Review of a minibinder against Flavobacterium branchiophilum Peptidase E

The binder covered a surface of Peptidase E made mostly of β-strands, where aromatic and aliphatic side chains lay among charged ones and a short helix and loops formed the rim. It was an 84-residue minibinder that met this surface with a helix, two strands and nearby loops.

Target sequence: MNKKKILIIITASLLLCFNMHKFYVSMYQINFVPQKKQVQITCRLFIDDLNEVLYKKHHIKTLIGDTSETKEASVLLKNYLFENIKITINGTPKNMVFHLKEIEDDVLICYLKIVDIQTIKKIEIENKSFLELHPDQQNIIQTQINNQKKTLLFTNTYFKEVIKY

Starting binder: MREFTEEELEEVKEAGMEAAEEAAADGDDIEILQRVIEAAERELARLAGDDDDDDDDYYVMARFYRSGDTLTGRVYIFRNREFN

Structure prediction before any mutation:
């Protein structure tokens, strides 16, 4: 077997290892902080999934998490989150503000907030993040609002929910 | 508010990984993730002791890969960042 055939066999074997079933997960916390009149949203996203979905949408290798991270990465990230996460409070759609981001291990942590919230009688949460990337994506959303904790599981077929208080 | 040591956080991750191994043969993806998160959160509560507020500052996340009955992956423990 020549060196090119050996390399092809090694490469094909590595690709077979990548056919393992991957759990596609991202995690979100939505907390109402009445003392600050804010709803605070924390998004925990695997960096490889984020770079992949941004490449699928824009054909740009954003390289988030790398020293070669592109200048476009921050704008594409913010637009992606604002397009795919929609929060409606007391019947009014709310604008989110991107506060900051940090990286821990292979996870990007994004902190978003909604300001000027006095009370919450109902909240509608729509989250379509990564659903276009993989059909078995699971978005786990943990809410803490008015001393009530709730865990929601969003999927390709169920990505919006209303909670009343 | 108590910070957990690196050794304590490793115990939490190990509890989560043990739950994953127990669930791998008969759990679906959702059940495996739920059991891992529950096991890690129980260990956080045990390490926090009498101070119920300490474990609220930590959040559990996990990522796994499955091939047949084989499950590999990681448990992540994050400390919540306060917003200003």
């Amino acid at each position: 077997m020549n060196k090119k055939k050996i390399l092809i066999i090694i490469t094909a074997s590595l690709l077979l290892c990548f056919n393992m079933h991957k759990f596609y997960v991202s995690m979100y916390q939505i907390n109402f902080v009445p003392q600050k009149k804010q709803v605070q949203i924390t998004c925990r996203l695997f960096i490889d999934d984020l770079n992949e979905v941004l490449y699928k949408k824009h054909h740009i290798k954003t390289l988030i998490g790398d020293t070669s991270e592109t200048k476009e990465a921050s704008v594409l990230l913010k637009n992606y989150l604002f397009e795919n996460i929609k929060i409606t409070i007391n019947g009014t759609p709310k604008n989110m503000v991107f506060h900051l981001k940090e990286i821990e291990d292979d996870v990007l942590i994004c902190y978003l907030k909604i300001v000027d919230i006095q009370t919450i009688k109902k909240i509608e949460i729509e989250n379509k993040s990564f659903l276009e990337l993989h059909p078995d994506q699971q978005n786990i959303i943990q809410t803490q609002i008015n001393n009530q904790k709730k865990t929601l599981l969003f999927t390709n077929t169920y990505f919006k929910e209303v909670i009343k208080y | 508010m108590r910070e957990f040591t690196e050794e304590e956080l490793e115990e939490v991750k190990e509890a989560g990984m043990e739950a994953a191994e127990e669930a791998a043969a008969d759990g679906d993806d959702i059940e495996i993730l739920q059991r891992v998160i529950e096991a890690a959160e129980r260990e956080l509560a045990r390490l926090a002791g009498d101070d119920d507020d300490d474990d609220d500052d930590y959040y559990v996340m996990a990522r796994f890969y499955r091939s047949g009955d084989t499950l590999t992956g990681r448990v992540y423990i994050f400390r919540n960042r306060e917003f200003n």

All structures and outcomes here were computed, with each mutant judged on its predicted interface and none measured in an experiment. Each was made from the best design so far, called the reference, and compared with it. Edited residues belong to the binder, and the partners they touch belong to the target.

Mutant 1. R81L replaced a loop arginine that lay against Leu100 and Tyr111 and formed a salt bridge with Glu102. Predicted affinity was essentially unchanged, and the starting design remained the reference. Leucine made no lasting target contact, which suggests that the arginine's interactions were dispensable or offset by small adjustments elsewhere.

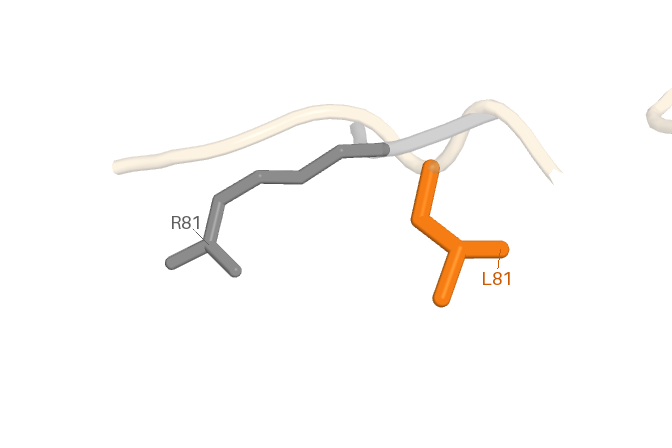
R81L, with the old binder laid onto the new pose and no target residue near enough to draw; close-ups show old side chains in gray, new ones in orange and target residues in blue. Throughout, dashed lines are the polar contacts of just the one model drawn; the text follows the consensus of the predictions, so the two can differ.

Mutant 2. F64H changed a first-strand phenylalanine that paired backbones with Phe23 and rested against its ring. The edit was expected to reduce affinity greatly and was dropped. Histidine retained both interactions, so the contacts alone did not explain the loss. Its smaller, more polar ring may have been a poor partner for Phe23.

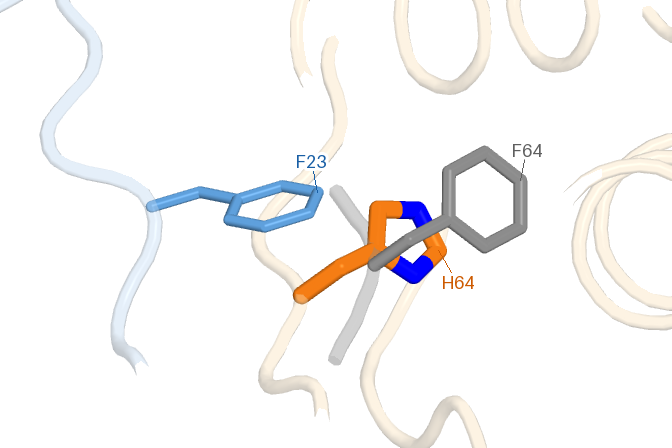
F64H beside target Phe23.

Mutant 3. R66L, F78Y and N84D were made together. Arg66 had paired backbones with His21 and touched its side chain, Phe78 had nestled among Arg44, Glu104, Val107 and Ile109, and the backbone of Asn84 had hydrogen-bonded to Lys113. Predicted affinity was lower, so the reference stood. The pose shifted: Leu66 kept only the backbone bond, Tyr78 touched only Arg44, and Asp84 formed a salt bridge with Lys36. The added hydroxyl may have fitted poorly at position 78, but this mutant could not separate the three effects.

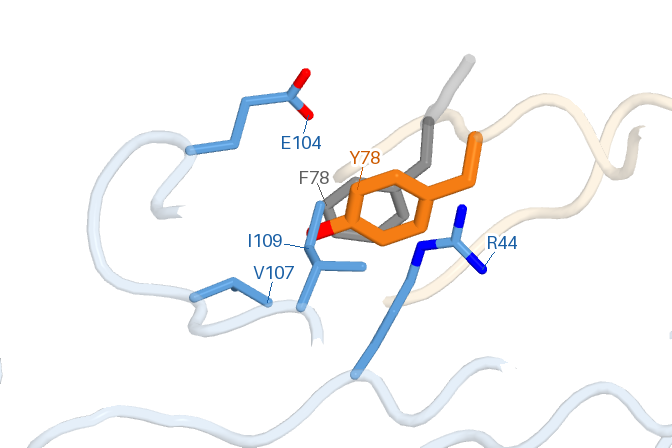
F78Y with target Arg44, Glu104, Val107 and Ile109.

Mutant 4. M61Q altered a first-strand methionine in contact with Met27, Arg44, Phe46 and Val107. Predicted affinity stayed about level, and the edit was not kept. Glutamine still touched Met27 and Phe46 and hydrogen-bonded to the Arg44 backbone, perhaps making up for lost nonpolar contact.

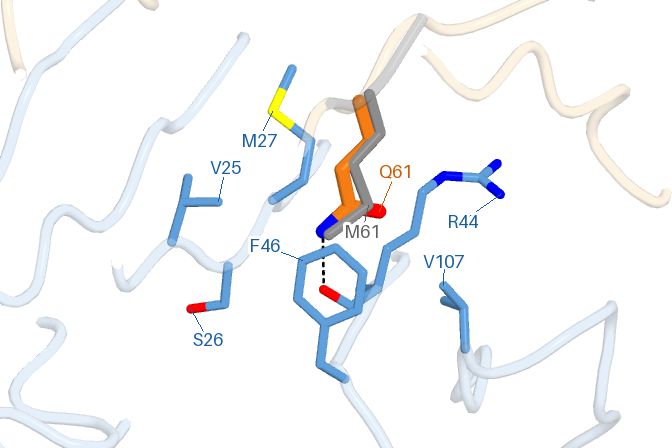
M61Q among target Val25, Ser26, Met27, Arg44, Phe46 and Val107.

Mutant 5. R66L was tested alone, removing the first-strand arginine that lay against His21. It was expected to reduce affinity and was discarded. Leucine preserved the backbone bond to His21 but leaned on Phe23, while binder Leu71 lost contact with that ring. Its branched shape may have disturbed the local packing, and this edit could account for some of the predicted loss in mutant 3.

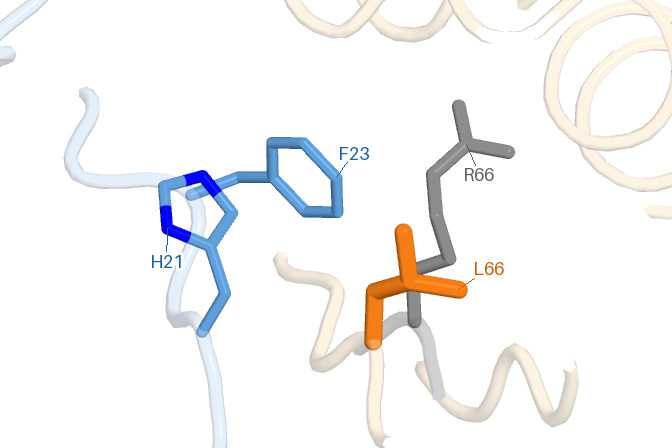
R66L with target His21 and Phe23.

Mutant 6. L33V, R74H and Y76Q spanned the helix and second strand. Leu33 had touched Phe23 and Val25, and Arg74 had formed a salt bridge with Asp105. Tyr76 had contacted Phe46, Asp105, Asp106 and Val107, with a hydrogen bond to Asp106. The combination had lower predicted affinity and was set aside. Valine kept both partners, histidine lost the salt bridge, and glutamine retained only the hydrogen bond. Losing the tyrosine's broad packing was a plausible cause, though no edit was isolated.

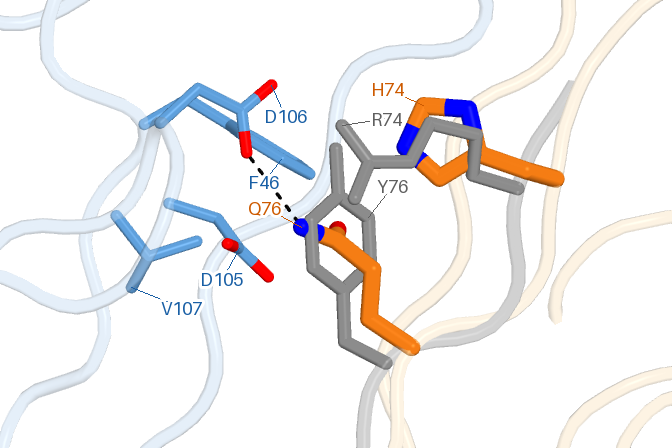
Y76Q and R74H with target Phe46, Asp105, Asp106 and Val107.

Mutant 7. I30L exchanged a helix isoleucine resting on Gln138 and Leu153 for its isomer. No real change in affinity was predicted, and Ile30 stayed. Leucine reached the same two residues, so the site seemed indifferent to where the side chain branched.

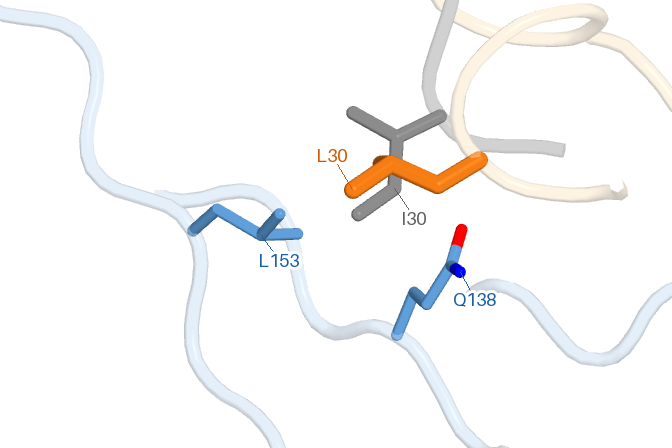
I30L with target Gln138 and Leu153.

Mutant 8. L33F enlarged the helix residue that sat against Phe23 and Val25. This was expected to enhance affinity, and the mutant became the reference. Phenylalanine kept both partners and extended to Gln138 and Ile140, while the backbone of binder Ile30 gained a hydrogen bond to Gln138. The larger ring probably filled the space between these target strands more completely.

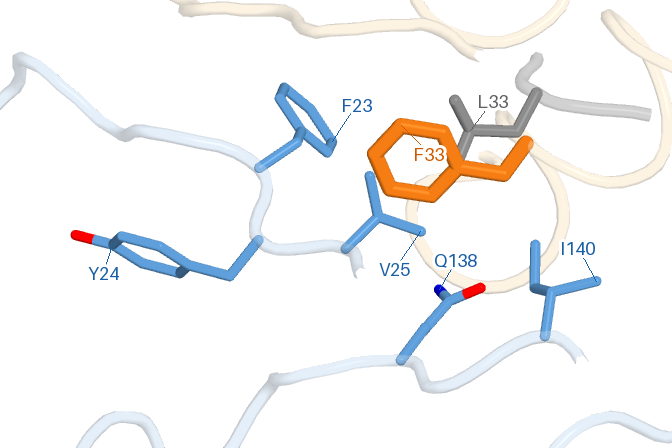
L33F with target Phe23, Tyr24, Val25, Gln138 and Ile140.

Mutant 9. F64D put a carboxylate in place of the ring that met Phe23 at the backbone pairing. Predicted affinity was much lower, and Phe64 was retained. Aspartate only grazed Lys22 and Phe23, the backbone bond disappeared and the pose shifted. Together with the histidine result, this suggested that the position needed a large hydrophobic side chain.

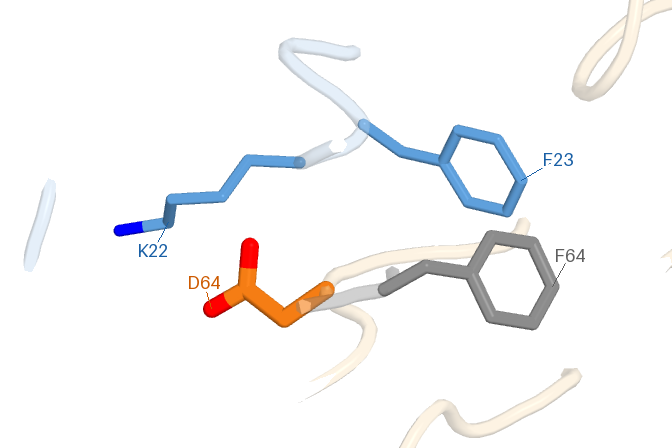
F64D with target Lys22 and Phe23, the old binder laid onto the new pose.

Mutant 10. F33E introduced a charge where the helix contacted Phe23, Val25, Gln138 and Ile140. It was expected to reduce affinity, leaving mutant 8 as the reference. The binder shifted, and glutamate touched only Phe23. A carboxylate is costly to strip of water and was probably ill suited to this largely nonpolar patch.

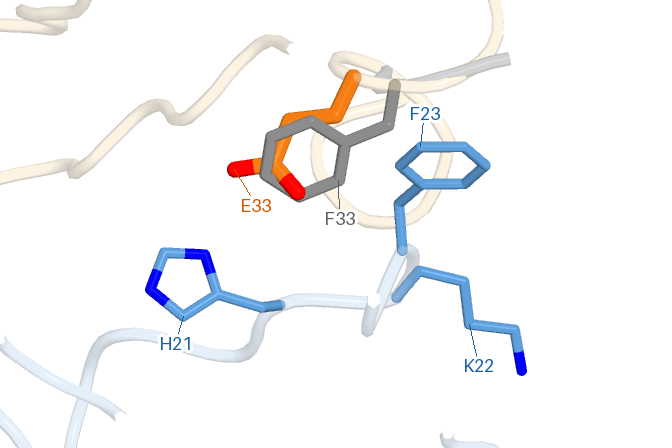
F33E with target His21, Lys22 and Phe23, the old binder laid onto the new pose.

Mutant 11. A62I, R63Y and F78M changed both strands. Ala62 had just brushed Val25 and Phe46, while Arg63 had lain on Phe46, near the like-charged Lys22, and formed salt bridges with Asp48, Asp49 and Asp106. Phe78 had contacted Arg44, Glu104, Val107 and Ile109. Predicted affinity was far lower, and none of the edits was kept. In a different pose, Ile62 grazed Ile140, Tyr63 met Phe23, Val25 and Met27, and Met78 touched Gln29 and Arg44. Losing the salt bridges may have unseated the binder, although the other edits could also have contributed.

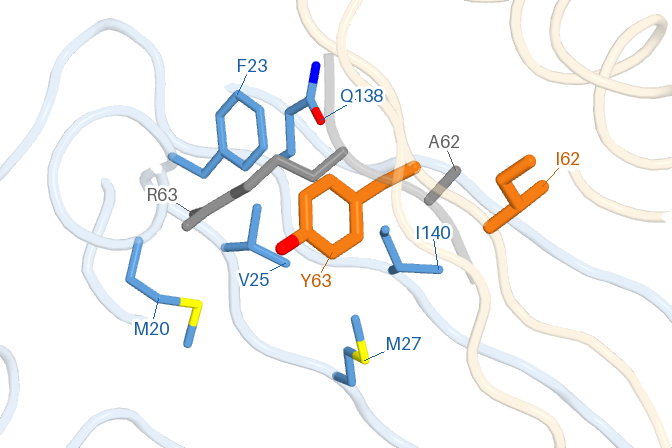
R63Y and A62I with target Met20, Phe23, Val25, Met27, Gln138 and Ile140, the old binder laid onto the new pose.

Mutant 12. A62S added a hydroxyl to the first-strand alanine at the fringe of Val25 and Phe46. Predicted affinity was about the same, so alanine stayed. Serine made equally faint contact, and was probably small enough to leave the interface undisturbed.

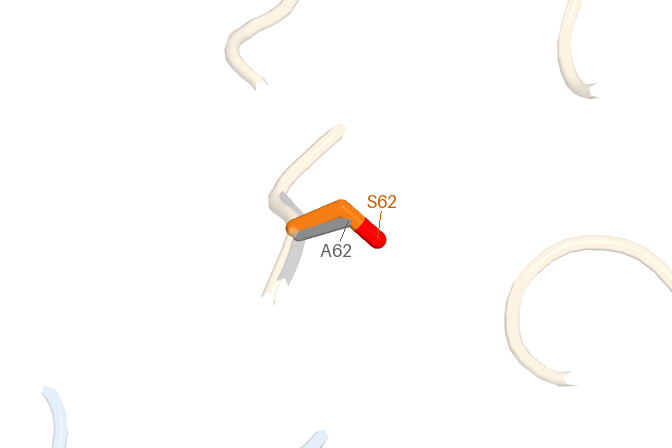
A62S, with no target residue near enough to draw.

Mutant 13. D29Y replaced a helix aspartate that lay against Phe23. The mutant was expected to reduce affinity sharply and was not carried forward. Tyrosine touched Phe23 and Gln138, but binder Phe33 lost contact with Phe23, and binder Ile30 lost its backbone bond to Gln138. The bulky ring may have displaced neighbors that were already well seated.

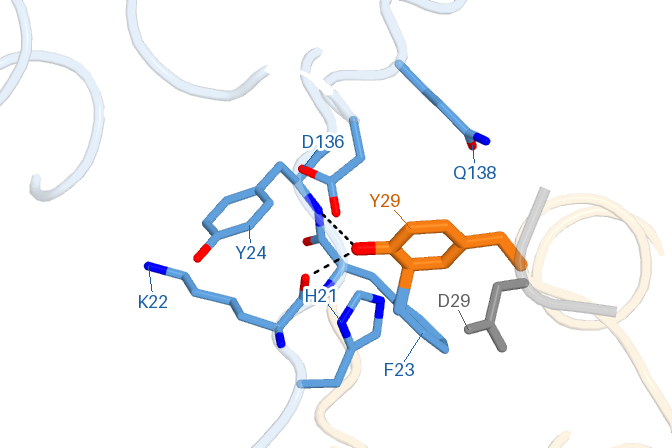
D29Y with target His21, Lys22, Phe23, Tyr24, Asp136 and Gln138.

Mutant 14. R66M changed the arginine that, in this reference, paired backbones with His21 and touched Phe23. Predicted affinity held steady, and the reference was unchanged. Methionine preserved both interactions, suggesting that the charge was unnecessary. A flexible, unbranched chain may have suited the position better than leucine, although leucine was tested on an earlier reference.

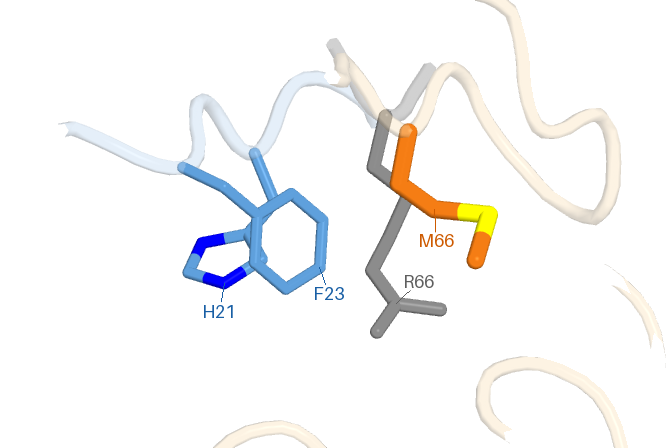
R66M with target His21 and Phe23.

Mutant 15. Y59T shortened a first-strand tyrosine that touched Met27, Gln29, Arg44 and Gln142 and hydrogen-bonded to Gln142 and the Tyr28 backbone. Predicted affinity was higher, making this the new reference. Threonine had fewer partners, but lay against both Gln29 and Arg44 and hydrogen-bonded to each. Its short, strand-favoring side chain probably fitted this polar spot more comfortably.

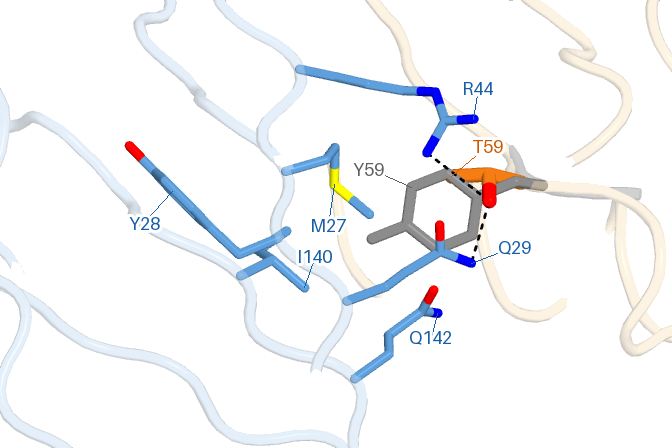
Y59T with target Met27, Tyr28, Gln29, Arg44, Ile140 and Gln142.

Mutant 16. S67I replaced a first-strand serine that scarcely reached Met20. It was expected to leave affinity much as it was, and was not adopted. Isoleucine did settle against Met20, but that loop contact may have been too peripheral to matter.

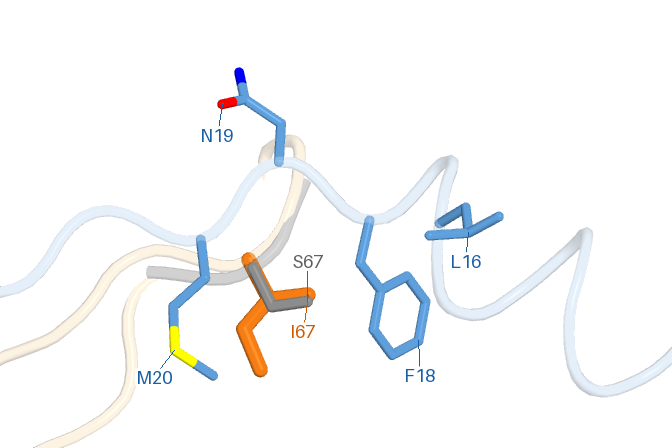
S67I with target Leu16, Phe18, Asn19 and Met20.

Mutant 17. L44M, F64W and F83L were combined. Leu44, in the helix, had no lasting target contact, and Phe64 had met Phe23 through both backbone and ring. Phe83, in the terminal loop, had touched Gln40, His99, Tyr111 and Leu112, with a backbone hydrogen bond to Lys36. Together the edits were expected to enhance affinity, and all three entered the reference. Met44 still made no stable contact, and Trp64 kept both interactions with Phe23. Leu83 gave up Leu112 but added a backbone bond to Gln40, and binder Asp29 regained a hydrogen bond to His21. A broader ring at 64 or a better-seated loop could have helped, but neither was tested alone.

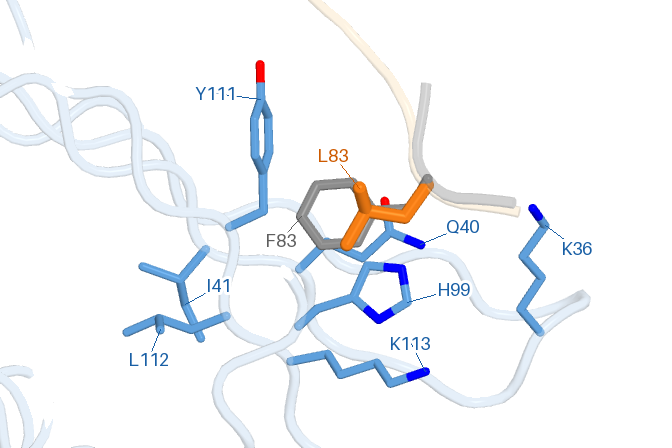
F83L with target Lys36, Gln40, Ile41, His99, Tyr111, Leu112 and Lys113.

Mutant 18. R74K swapped the second-strand arginine that formed a salt bridge with Asp105 for another basic residue. Predicted affinity barely moved, and Arg74 stayed. Lysine made the same salt bridge, so either positive side chain appeared to serve.

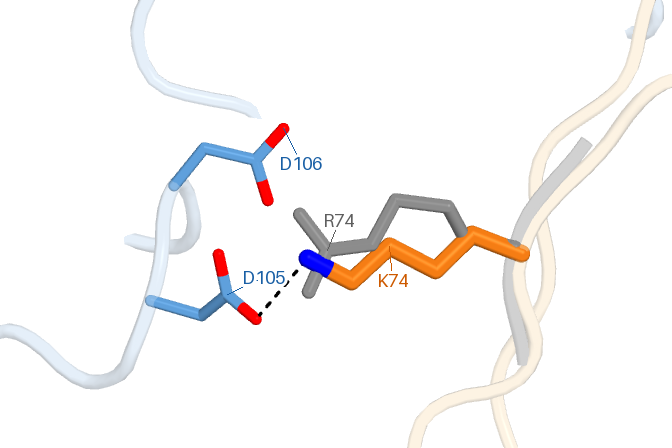
R74K with target Asp105 and Asp106.

The best design overall was mutant 17, carrying L33F, L44M, Y59T, F64W and F83L. Its predicted affinity was far higher than that of the starting binder, and its interface was modelled with confidence.

Final binder: MREFTEEELEEVKEAGMEAAEEAAADGDDIEIFQRVIEAAEREMARLAGDDDDDDDDYTVMARWYRSGDTLTGRVYIFRNRELN

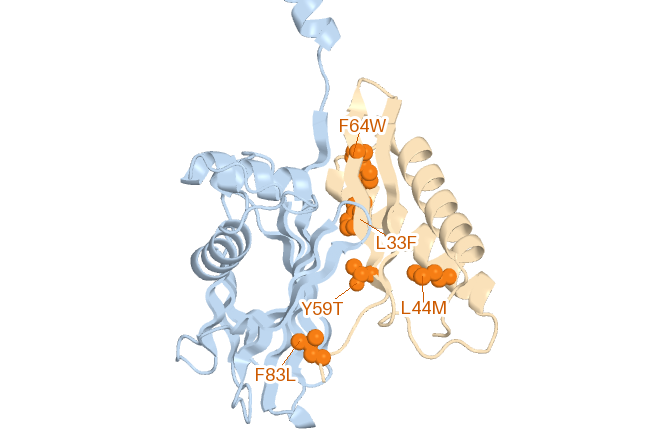
The whole final complex, with the target in pale blue, the binder in pale orange and side chains that differ from the start as orange spheres.

The predictions favored a binder strand paired with target His21 and Phe23, supported by large hydrophobic rings: phenylalanine or tryptophan at binder position 64, and phenylalanine at 33 reaching toward target Ile140. They also favored threonine at 59, facing target Gln29 and Arg44. Binder Arg63 against the target's aspartates, Tyr76 against Phe46 and Val107, and Phe78 against Val107 and Ile109 looked worth keeping, though they were only changed alongside other edits. Binder positions 30, 61, 62, 67, 74 and 81 tolerated the single edits tried, and 66 accepted methionine. The predictions argued against histidine or aspartate at 64, an acid at 33, a bulky ring at 29 and leucine at 66.